# Antibody variants against a phage gp6-like head-tail connector protein

The starting design was an antibody Fv that sat across a helical surface and an adjoining loop of its target, a phage gp6-like head-tail connector protein from Rhodobacterales.

Target: MVALVQLEETKLALRVWHDDDDIDLSGIIEAASEAVIDYLDTRAESYLTFDSGGDIASESSVPEKIKRATMIVCQHLYEPDDDAKMGPGGLPHRAEMLLYRLADPPLA

Starting design: VH: QVQLQQSGPRLVRPSQTLSLTCAISGDSVSNSLRMWSWIRQSPSRGLEWLGRTLPVYEVLNDYAVSVKSRITVNPDTSRNQFTLQLNSVTPEDTALYYCARDFFDRSGSGPYFDYWGQGTLVTVSS VL: QSALTQPASVSGSPGQSITISCTGTSSDIMDRNYVSWYQQHPDKAPKVLLYEVSKRASGVSSRFSGSKSGNTASLTISGLQAEDQADYHCSSLLNKYEIVFGGGTKLTVL

This is the structural model for those sequences.
């Protein structure tokens, strides 16, 4: 169960003032976290520490850019915006703008 | 114990910017599980929520539609405070201004204001 | 103007129970549980009494209770005391993020 952001902070950021969606939001956090980790690919281990089960060992050690990108993906999954720009990596463009230098620098 | 201490000028001329400051002790303005609001009170309109700042992974803001074009609420982590700026004021902005902490619990029971500043009476007059 | 309607004033005698109403719409009261109540003594900041319709804030006496029915939320004060004389404000969530307050009710303890 991979989570780059906490449920309570996610609810605050999305202005979810009830607990009716907690199970759904937990699943969204997992999906968003896995999508961000997949985007970082082999570079994920440079920024994140995983335990023996493949989960994040300490959520407090997750870099702020990665948390913010994960939250943007959570927002997209929870309240889809049909007009949102998608990046070439399959994440919302805004999330990829935070991540692309971490995964694959733009210049060789 | 959380305390909110307000400061700022009490007289502002029309068309100028109203600026108020709220200093926090016993909590952090950057606490990602808290929100920080400005509320005003007048005899004609009662209590009126104006806006808030939310320091969740980056600073976010919510503003009341009635003032959205004129308001800015900013955190200042170095001084552990947050500010209100209200542009282009008119005499209708004369009110007693409060800062407050918005709180919600893990059950998501919606925000309520559990700590308030002492209030600052701001008069907008020539 | 406020979307939440409260009576301008109510009164009661020590030891009695009184109820203050807060009437809104289905979108701000009936379908949601975000009603809060604040007590405000003269020249003081408001103080939260209740949140989520009926939950008491820390340190608030069990004499204060809350409920709702339809589009109306109610604050009930039992065993009325002289120090309960104050203004009382309800609030709710107007939309996803905006907070709206009622016009306030002045409680007089006779």
């Amino acid at each position: 169960m991979v989570a780059l952001v906490q449920l309570e902070e996610t609810k605050l950021a999305l202005r979810v003032w009830h607990d009716d969606d907690d199970i759904d939001l937990s699943g969204i956090i997992e999906a968003a976290s896995e999508a961000v980790i997949d985007y970082l690919d082999t570079r994920a281990e440079s920024y994140l520490t995983f335990d023996s089960g493949g989960d994040i060992a300490s959520e407090s050690s997750v870099p702020e850019k990665i948390k913010r990108a994960t939250m943007i993906v959570c927002q997209h999954l929870y309240e889809p915006d049909d007009d949102a720009k998608m990046g070439p990596g399959g994440l919302p463009h805004r999330a990829e703008m935070l991540l692309y230098r971490l995964a694959d620098p733009p210049l060789a | 114990q959380v305390q909110l201490q307000q400061s700022g000028p009490r007289l502002v001329r029309p068309s100028q910017t109203l600026s108020l400051t709220c200093a926090i002790s016993g909590d952090s303005v950057s606490n990602s599980l808290r929100m920080w609001s400005w509320i005003r009170q007048s005899p004609s309109r009662g209590l009126e929520w104006l806006g808030r700042t939310l320091p969740v992974y980056e600073v976010l803001n919510d503003y009341a539609v009635s003032v959205k074009s004129r308001i800015t609420v900013n955190p200042d982590t170095s001084r552990n405070q947050f500010t209100l700026q209200l542009n282009s004021v008119t005499p209708e902005d004369t009110a007693l201004y409060y800062c407050a902490r918005d709180f919600f619990d893990r059950s998501g029971s919606g925000p309520y204001f559990d700590y308030w500043g002492q209030g600052t009476l701001v008069t907008v007059s020539s | 103007q406020s979307a939440l309607t409260q009576p301008a004033s109510v009164s009661g005698s020590p030891g009695q129970s009184i109820t203050i109403s807060c009437t809104g719409t289905s979108s701000d009261i009936m379908d949601r549980n975000y009603v809060s109540w604040y007590q405000q003594h003269p020249d003081k900041a408001p103080k939260v009494l209740l949140y989520e319709v009926s939950k008491r804030a820390s340190g608030v006496s069990s004499r204060f209770s809350g409920s709702k029915s339809g589009n109306t939320a109610s604050l009930t004060i039992s065993g009325l005391q002289a120090e309960d004389q104050a203004d009382y404000h309800c609030s709710s969530l107007l939309n996803k993020y905006e907070i709206v307050f009622g016009g306030g009710t002045k409680l007089t303890v006779l």

With each chain numbered sequentially, heavy-chain CDR-H1 and CDR-H2 lay along the target helix bearing E9 and L12, while CDR-H3 and the light chain gathered around target W17. All structures and binding changes were computed predictions, not laboratory measurements. Each mutant was built on and compared with the reference, the best design so far.

## Heavy-chain Y to L at position 57

According to the prediction, leucine here made the antibody worse at holding the target. Y57 had touched target V5, E9, K67 and M71 and hydrogen-bonded to E9. Leucine lacks the ring and hydroxyl, a plausible cause, although the mutant could not be placed reliably.

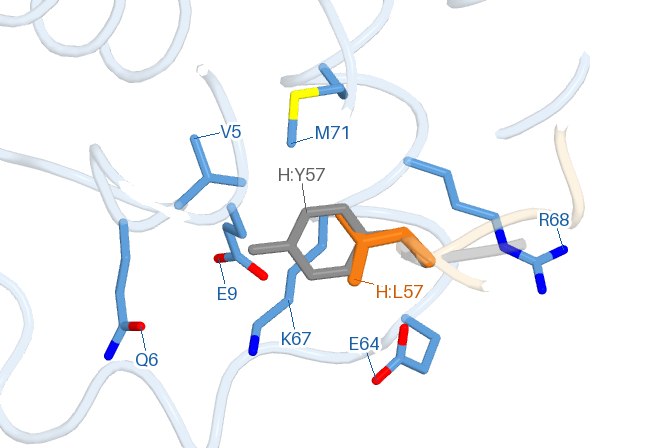
Heavy-chain Y (gray) to L (orange) at position 57, with target residues including E9, K67 and M71 (blue). Here and below, any dashes link polar atoms that lie close in one sampled model; only those that persist from model to model count as bonds in the text.

## Heavy-chain R to S at position 106

With serine replacing R106, the antibody was predicted to bind as before. Serine still touched target E8, and its backbone hydrogen-bonded to target K11, so the positive charge seemed dispensable. The reference stayed unchanged.

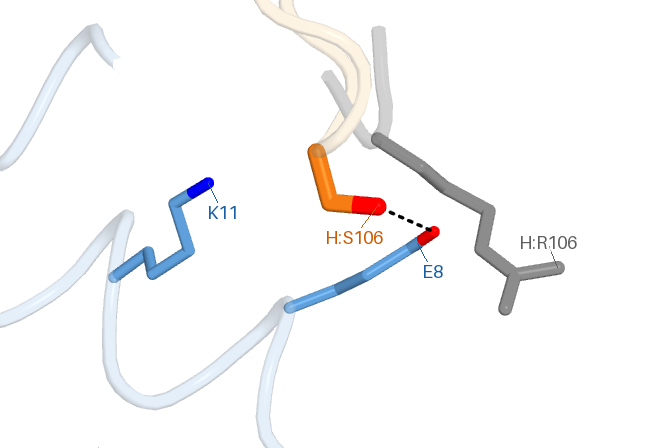
Heavy-chain R to S at position 106, with target E8 and K11.

## Heavy-chain S to R at position 32

Arginine in place of S32 was expected to leave binding untouched, and was not kept. A hydrogen bond to target E9 gave way to salt bridges with target E9 and E64, but repulsion from nearby target K67 may have cancelled the benefit.

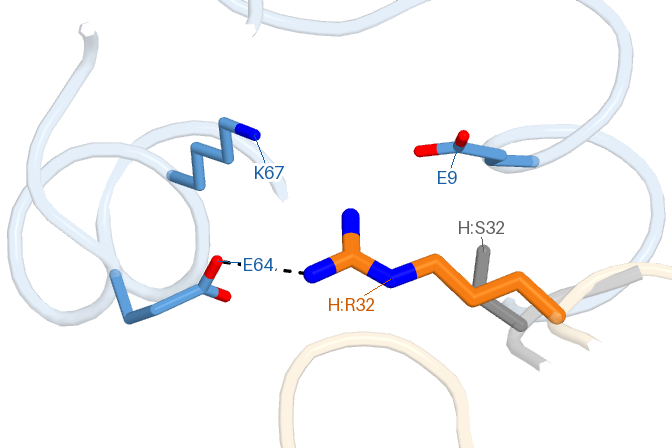
Heavy-chain S to R at position 32, with target E9, E64 and K67.

## Heavy-chain Y to K at position 57

Predicted binding deteriorated when Y57 became lysine. The mutant's placement was too uncertain to read contacts, but a flexible cation is probably a poor substitute for a ring lying against target K67 and M71.

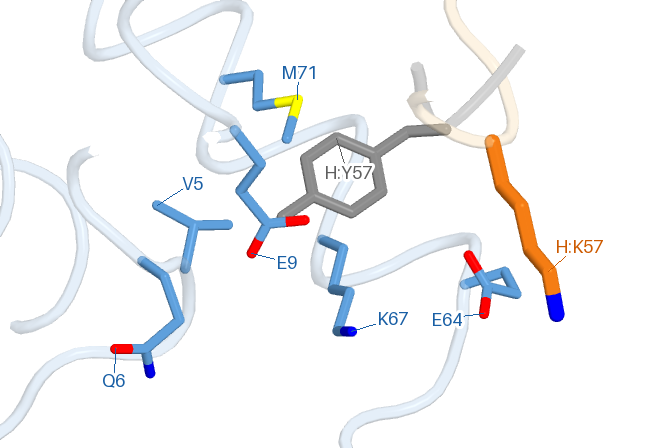
Heavy-chain Y to K at position 57, with target E9, K67 and M71.

## Light-chain D to K at position 31

Lysine in place of D31 greatly boosted modelled binding, and this mutant became the reference. Neither residue touched the target consistently. Elsewhere, heavy-chain F104 gained contact with target K11, and light-chain Y97 with target R15. The charge reversal may suit the acidic target loop around D19 and D20, but no direct contact explained the gain.

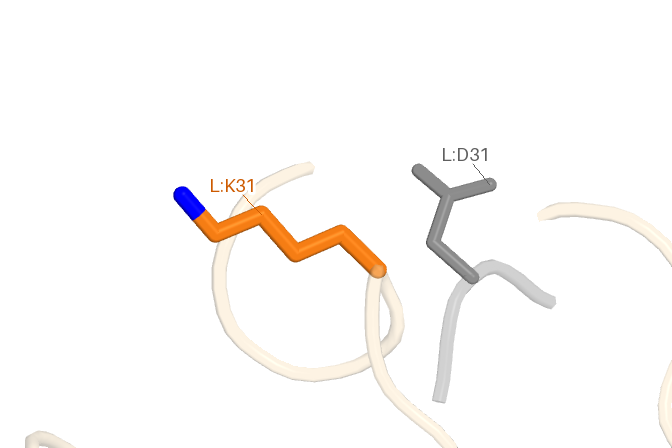
Light-chain D to K at position 31, with no target residue near enough to draw.

## Heavy-chain R to Y at position 52

Tyrosine here made the antibody far worse at holding the target in the prediction. R52 had only grazed target W17, and the mutant had no dependable pose, so contacts left the loss unexplained. Arginine may help organize the surrounding loops.

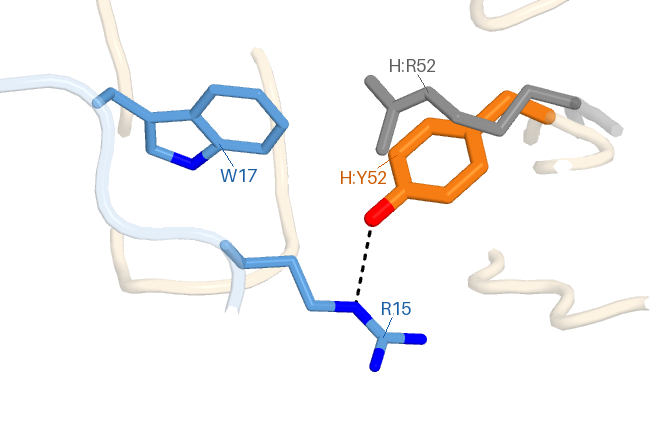
Heavy-chain R to Y at position 52, with target R15 and W17.

## Light-chain K to D at position 96

Once K96 became aspartate, the antibody was predicted to bind far more loosely. Lysine had formed a salt bridge with target E79, hydrogen-bonded to the target L14 backbone and rested against target R15. Only its backbone bond to target W17 survived, and heavy-chain V56 and Y57 lost contacts too. A short acid presumably cannot serve a site that accepts a long, positive hydrogen-bond donor.

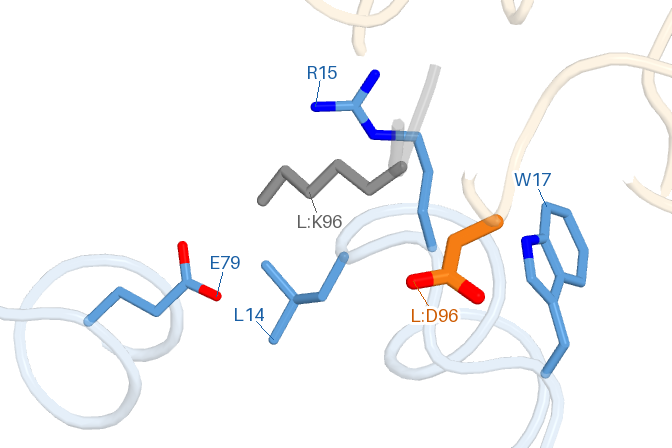
Light-chain K to D at position 96, with target L14, R15, W17 and E79.

## Heavy-chain Y to F at position 57

Phenylalanine in place of Y57 was expected to compromise binding. The ring kept its packing and added target A13, but the hydrogen bonds to target E9 and the target Q6 backbone disappeared. That suggested the hydroxyl itself mattered.

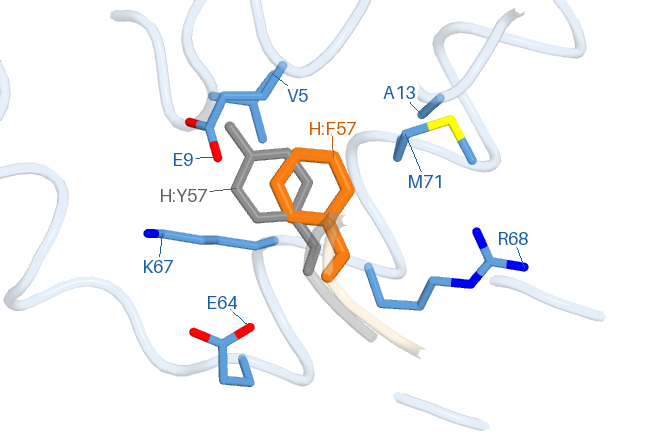
Heavy-chain Y to F at position 57, with target V5, E9, A13, K67 and M71.

## Heavy-chain M to P at position 35

Computed binding deteriorated after M35 became proline. Methionine had spanned target L12 and W17, whereas proline reached only L12. Heavy-chain R52 now leaned on target W17, but heavy-chain G110 lost its backbone bond to it, suggesting a less well seated tryptophan.

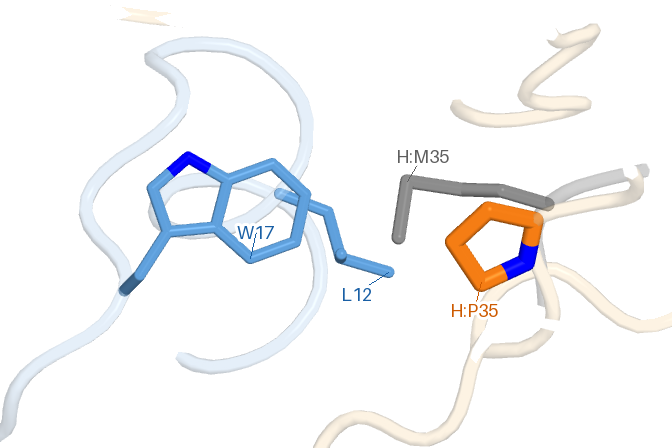
Heavy-chain M to P at position 35, with target L12 and W17.

## Heavy-chain V to K at position 56

Lysine in place of V56 sharply reduced predicted binding. Valine had fitted against target E9 and A13, while lysine lay near the like charge of target K67. Despite new backbone hydrogen bonds, neighbouring heavy-chain Y57 and E58 lost packing. Both length and charge probably hurt.

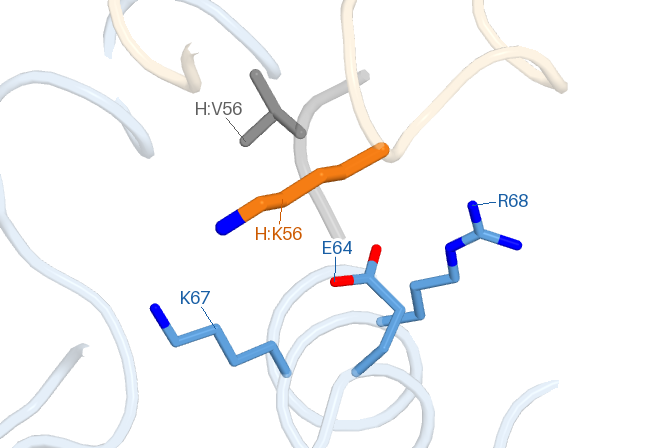
Heavy-chain V to K at position 56, with the old binder overlaid on the new pose beside target E64, K67 and R68.

## Heavy-chain S to E at position 109

According to the prediction, glutamate here made the antibody better at holding the target, and this mutant became the reference. Serine had merely brushed target W17, whereas glutamate lay against target H18. Its longer reach may explain the gain.

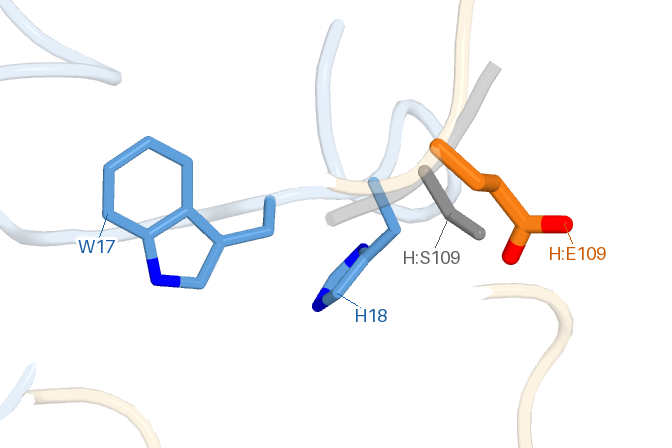
Heavy-chain S to E at position 109, with target W17 and H18.

## Heavy-chain R to N at position 106

With asparagine replacing R106, modelled binding stayed as before, and arginine was retained. Both touched target E8 and bonded to target K11 through their backbone, an interaction that should depend little on the side chain.

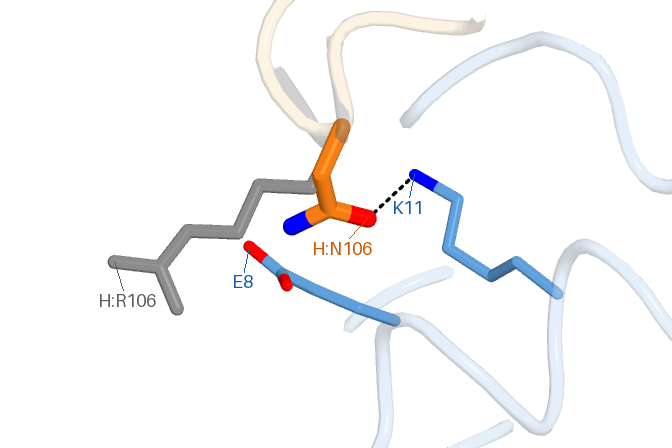
Heavy-chain R to N at position 106, with target E8 and K11.

## Light-chain Y to N at position 97

Changing Y97 to asparagine was expected to leave binding much the same, so the reference stood. Contact with target R15 dwindled, heavy-chain R52 came near that like charge, and heavy-chain M35 lost target L12. These shifts apparently cost little.

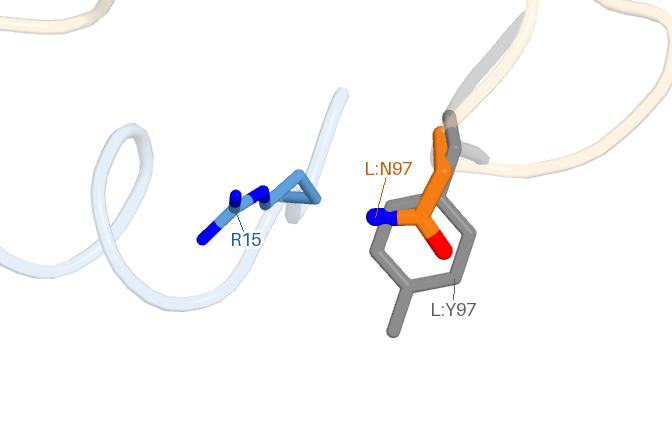
Light-chain Y to N at position 97, with target R15.

## Heavy-chain L to F at position 33

Predicted binding worsened after L33 became phenylalanine. Both touched target E8 and E9, but heavy-chain S32 lost packing against target E9, heavy-chain Y57 lost its bond to target Q6, and heavy-chain E109 approached the like charge of target D20. The rigid ring may have nudged the interface.

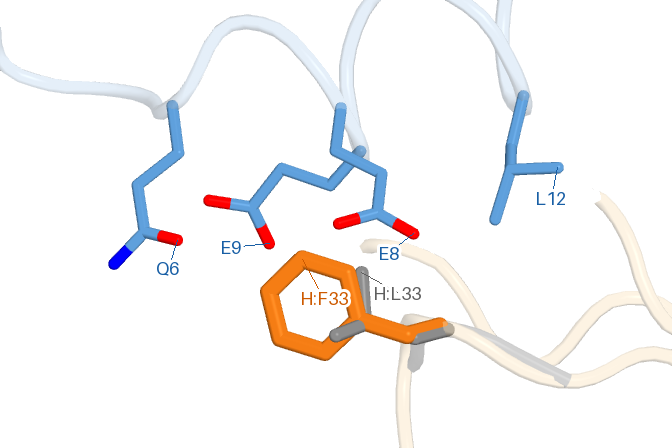
Heavy-chain L to F at position 33, with target Q6, E8, E9 and L12.

## Heavy-chain P to M at position 55

Methionine in place of P55 boosted computed binding and was carried into the reference. Neither residue made lasting target contact, so the effect was probably indirect, perhaps through a relaxed CDR-H2 backbone. Heavy-chain Y57 traded target V5 for E64 and R68, and heavy-chain L54 replaced V56 against target L12.

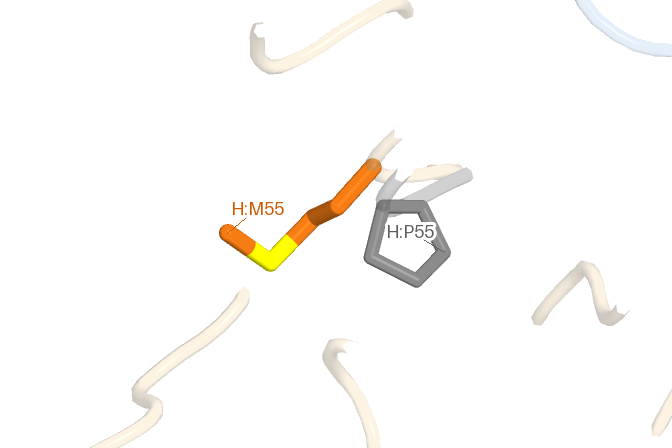
Heavy-chain P to M at position 55, with no target residue near enough to draw.

## Heavy-chain Y to L at position 57, revisited

With leucine replacing Y57 in this reference, the antibody was predicted to bind more loosely. Leucine still touched target K67, R68 and M71, but lost packing with target E9 and E64 and the hydrogen bonds to E9 and K67. Heavy-chain S32 also lost its bond to target E9. Nonpolar contact alone seemed insufficient.

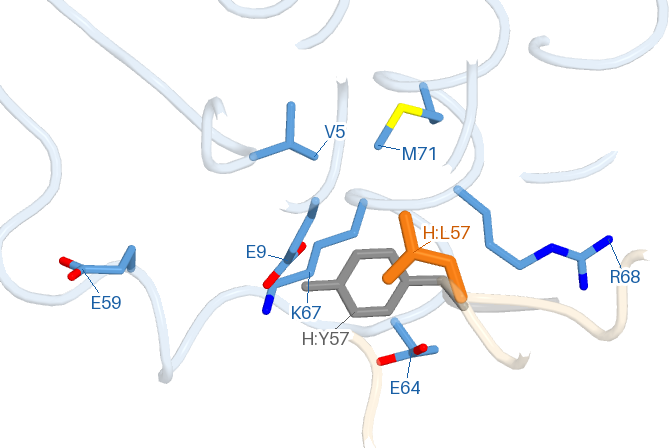
Heavy-chain Y to L at position 57, with target E9, E64, K67, R68 and M71.

## Heavy-chain L to R at position 33

Arginine in place of L33 was expected to leave binding unaffected, and was not adopted. It gave up target E9 and formed a salt bridge with target E8, while heavy-chain E58 lost its bridge to target R68. Gains and losses may have balanced.

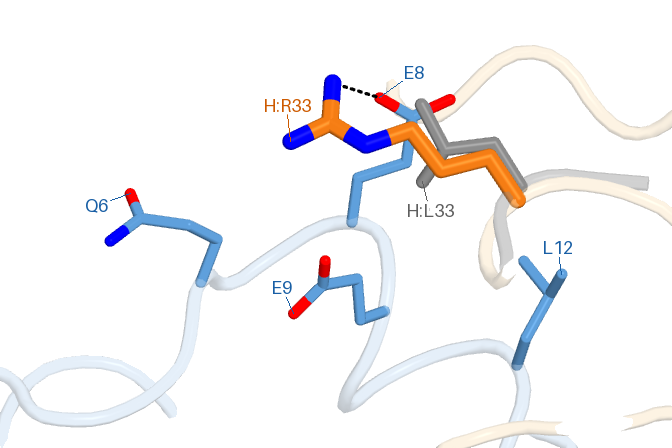
Heavy-chain L to R at position 33, with target Q6, E8, E9 and L12.

## What this target wants from a binder

The best design, predicted to bind far better than the start, combined light-chain D to K at position 31 with heavy-chain S to E at position 109 and P to M at position 55.

Final design: VH: QVQLQQSGPRLVRPSQTLSLTCAISGDSVSNSLRMWSWIRQSPSRGLEWLGRTLMVYEVLNDYAVSVKSRITVNPDTSRNQFTLQLNSVTPEDTALYYCARDFFDRSGEGPYFDYWGQGTLVTVSS VL: QSALTQPASVSGSPGQSITISCTGTSSDIMKRNYVSWYQQHPDKAPKVLLYEVSKRASGVSSRFSGSKSGNTASLTISGLQAEDQADYHCSSLLNKYEIVFGGGTKLTVL

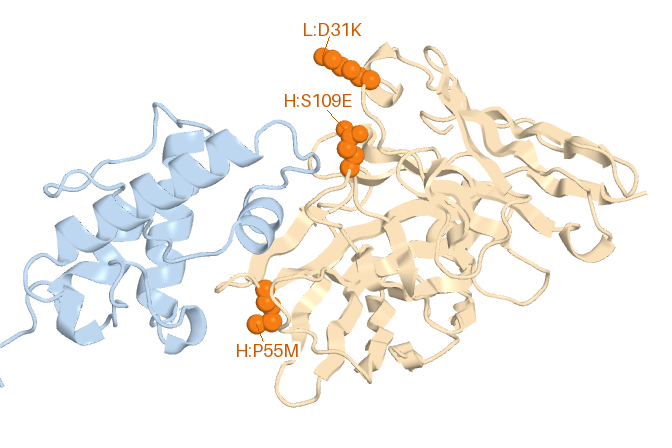
The final complex, with the target pale blue, the binder pale orange and side chains that differ from the start as orange spheres.

Against the target helices, the predictions favored tyrosine at heavy-chain 57, offering both ring and hydroxyl, beside a compact nonpolar residue at 56. At the target loop, they favored a long cation at light-chain 96 to reach target E79, and methionine at heavy-chain 35 against target W17. Heavy-chain F104 and P111 and light-chain Y34 and L93 completed that tryptophan's hydrophobic surround, though none was varied.

The predictions also preferred glutamate at heavy-chain 109 beside target H18 and, outside direct contact, lysine at light-chain 31 and methionine at heavy-chain 55. Heavy-chain 32 and 106 and light-chain 97 tolerated the mutations tried, and added salt bridges did not guarantee a gain. The changes predicted to be most harmful were aspartate at light-chain 96, lysine at heavy-chain 56 and tyrosine for heavy-chain R52. Proline at heavy-chain 35, phenylalanine at 33 and every replacement tried at 57 were also disfavored.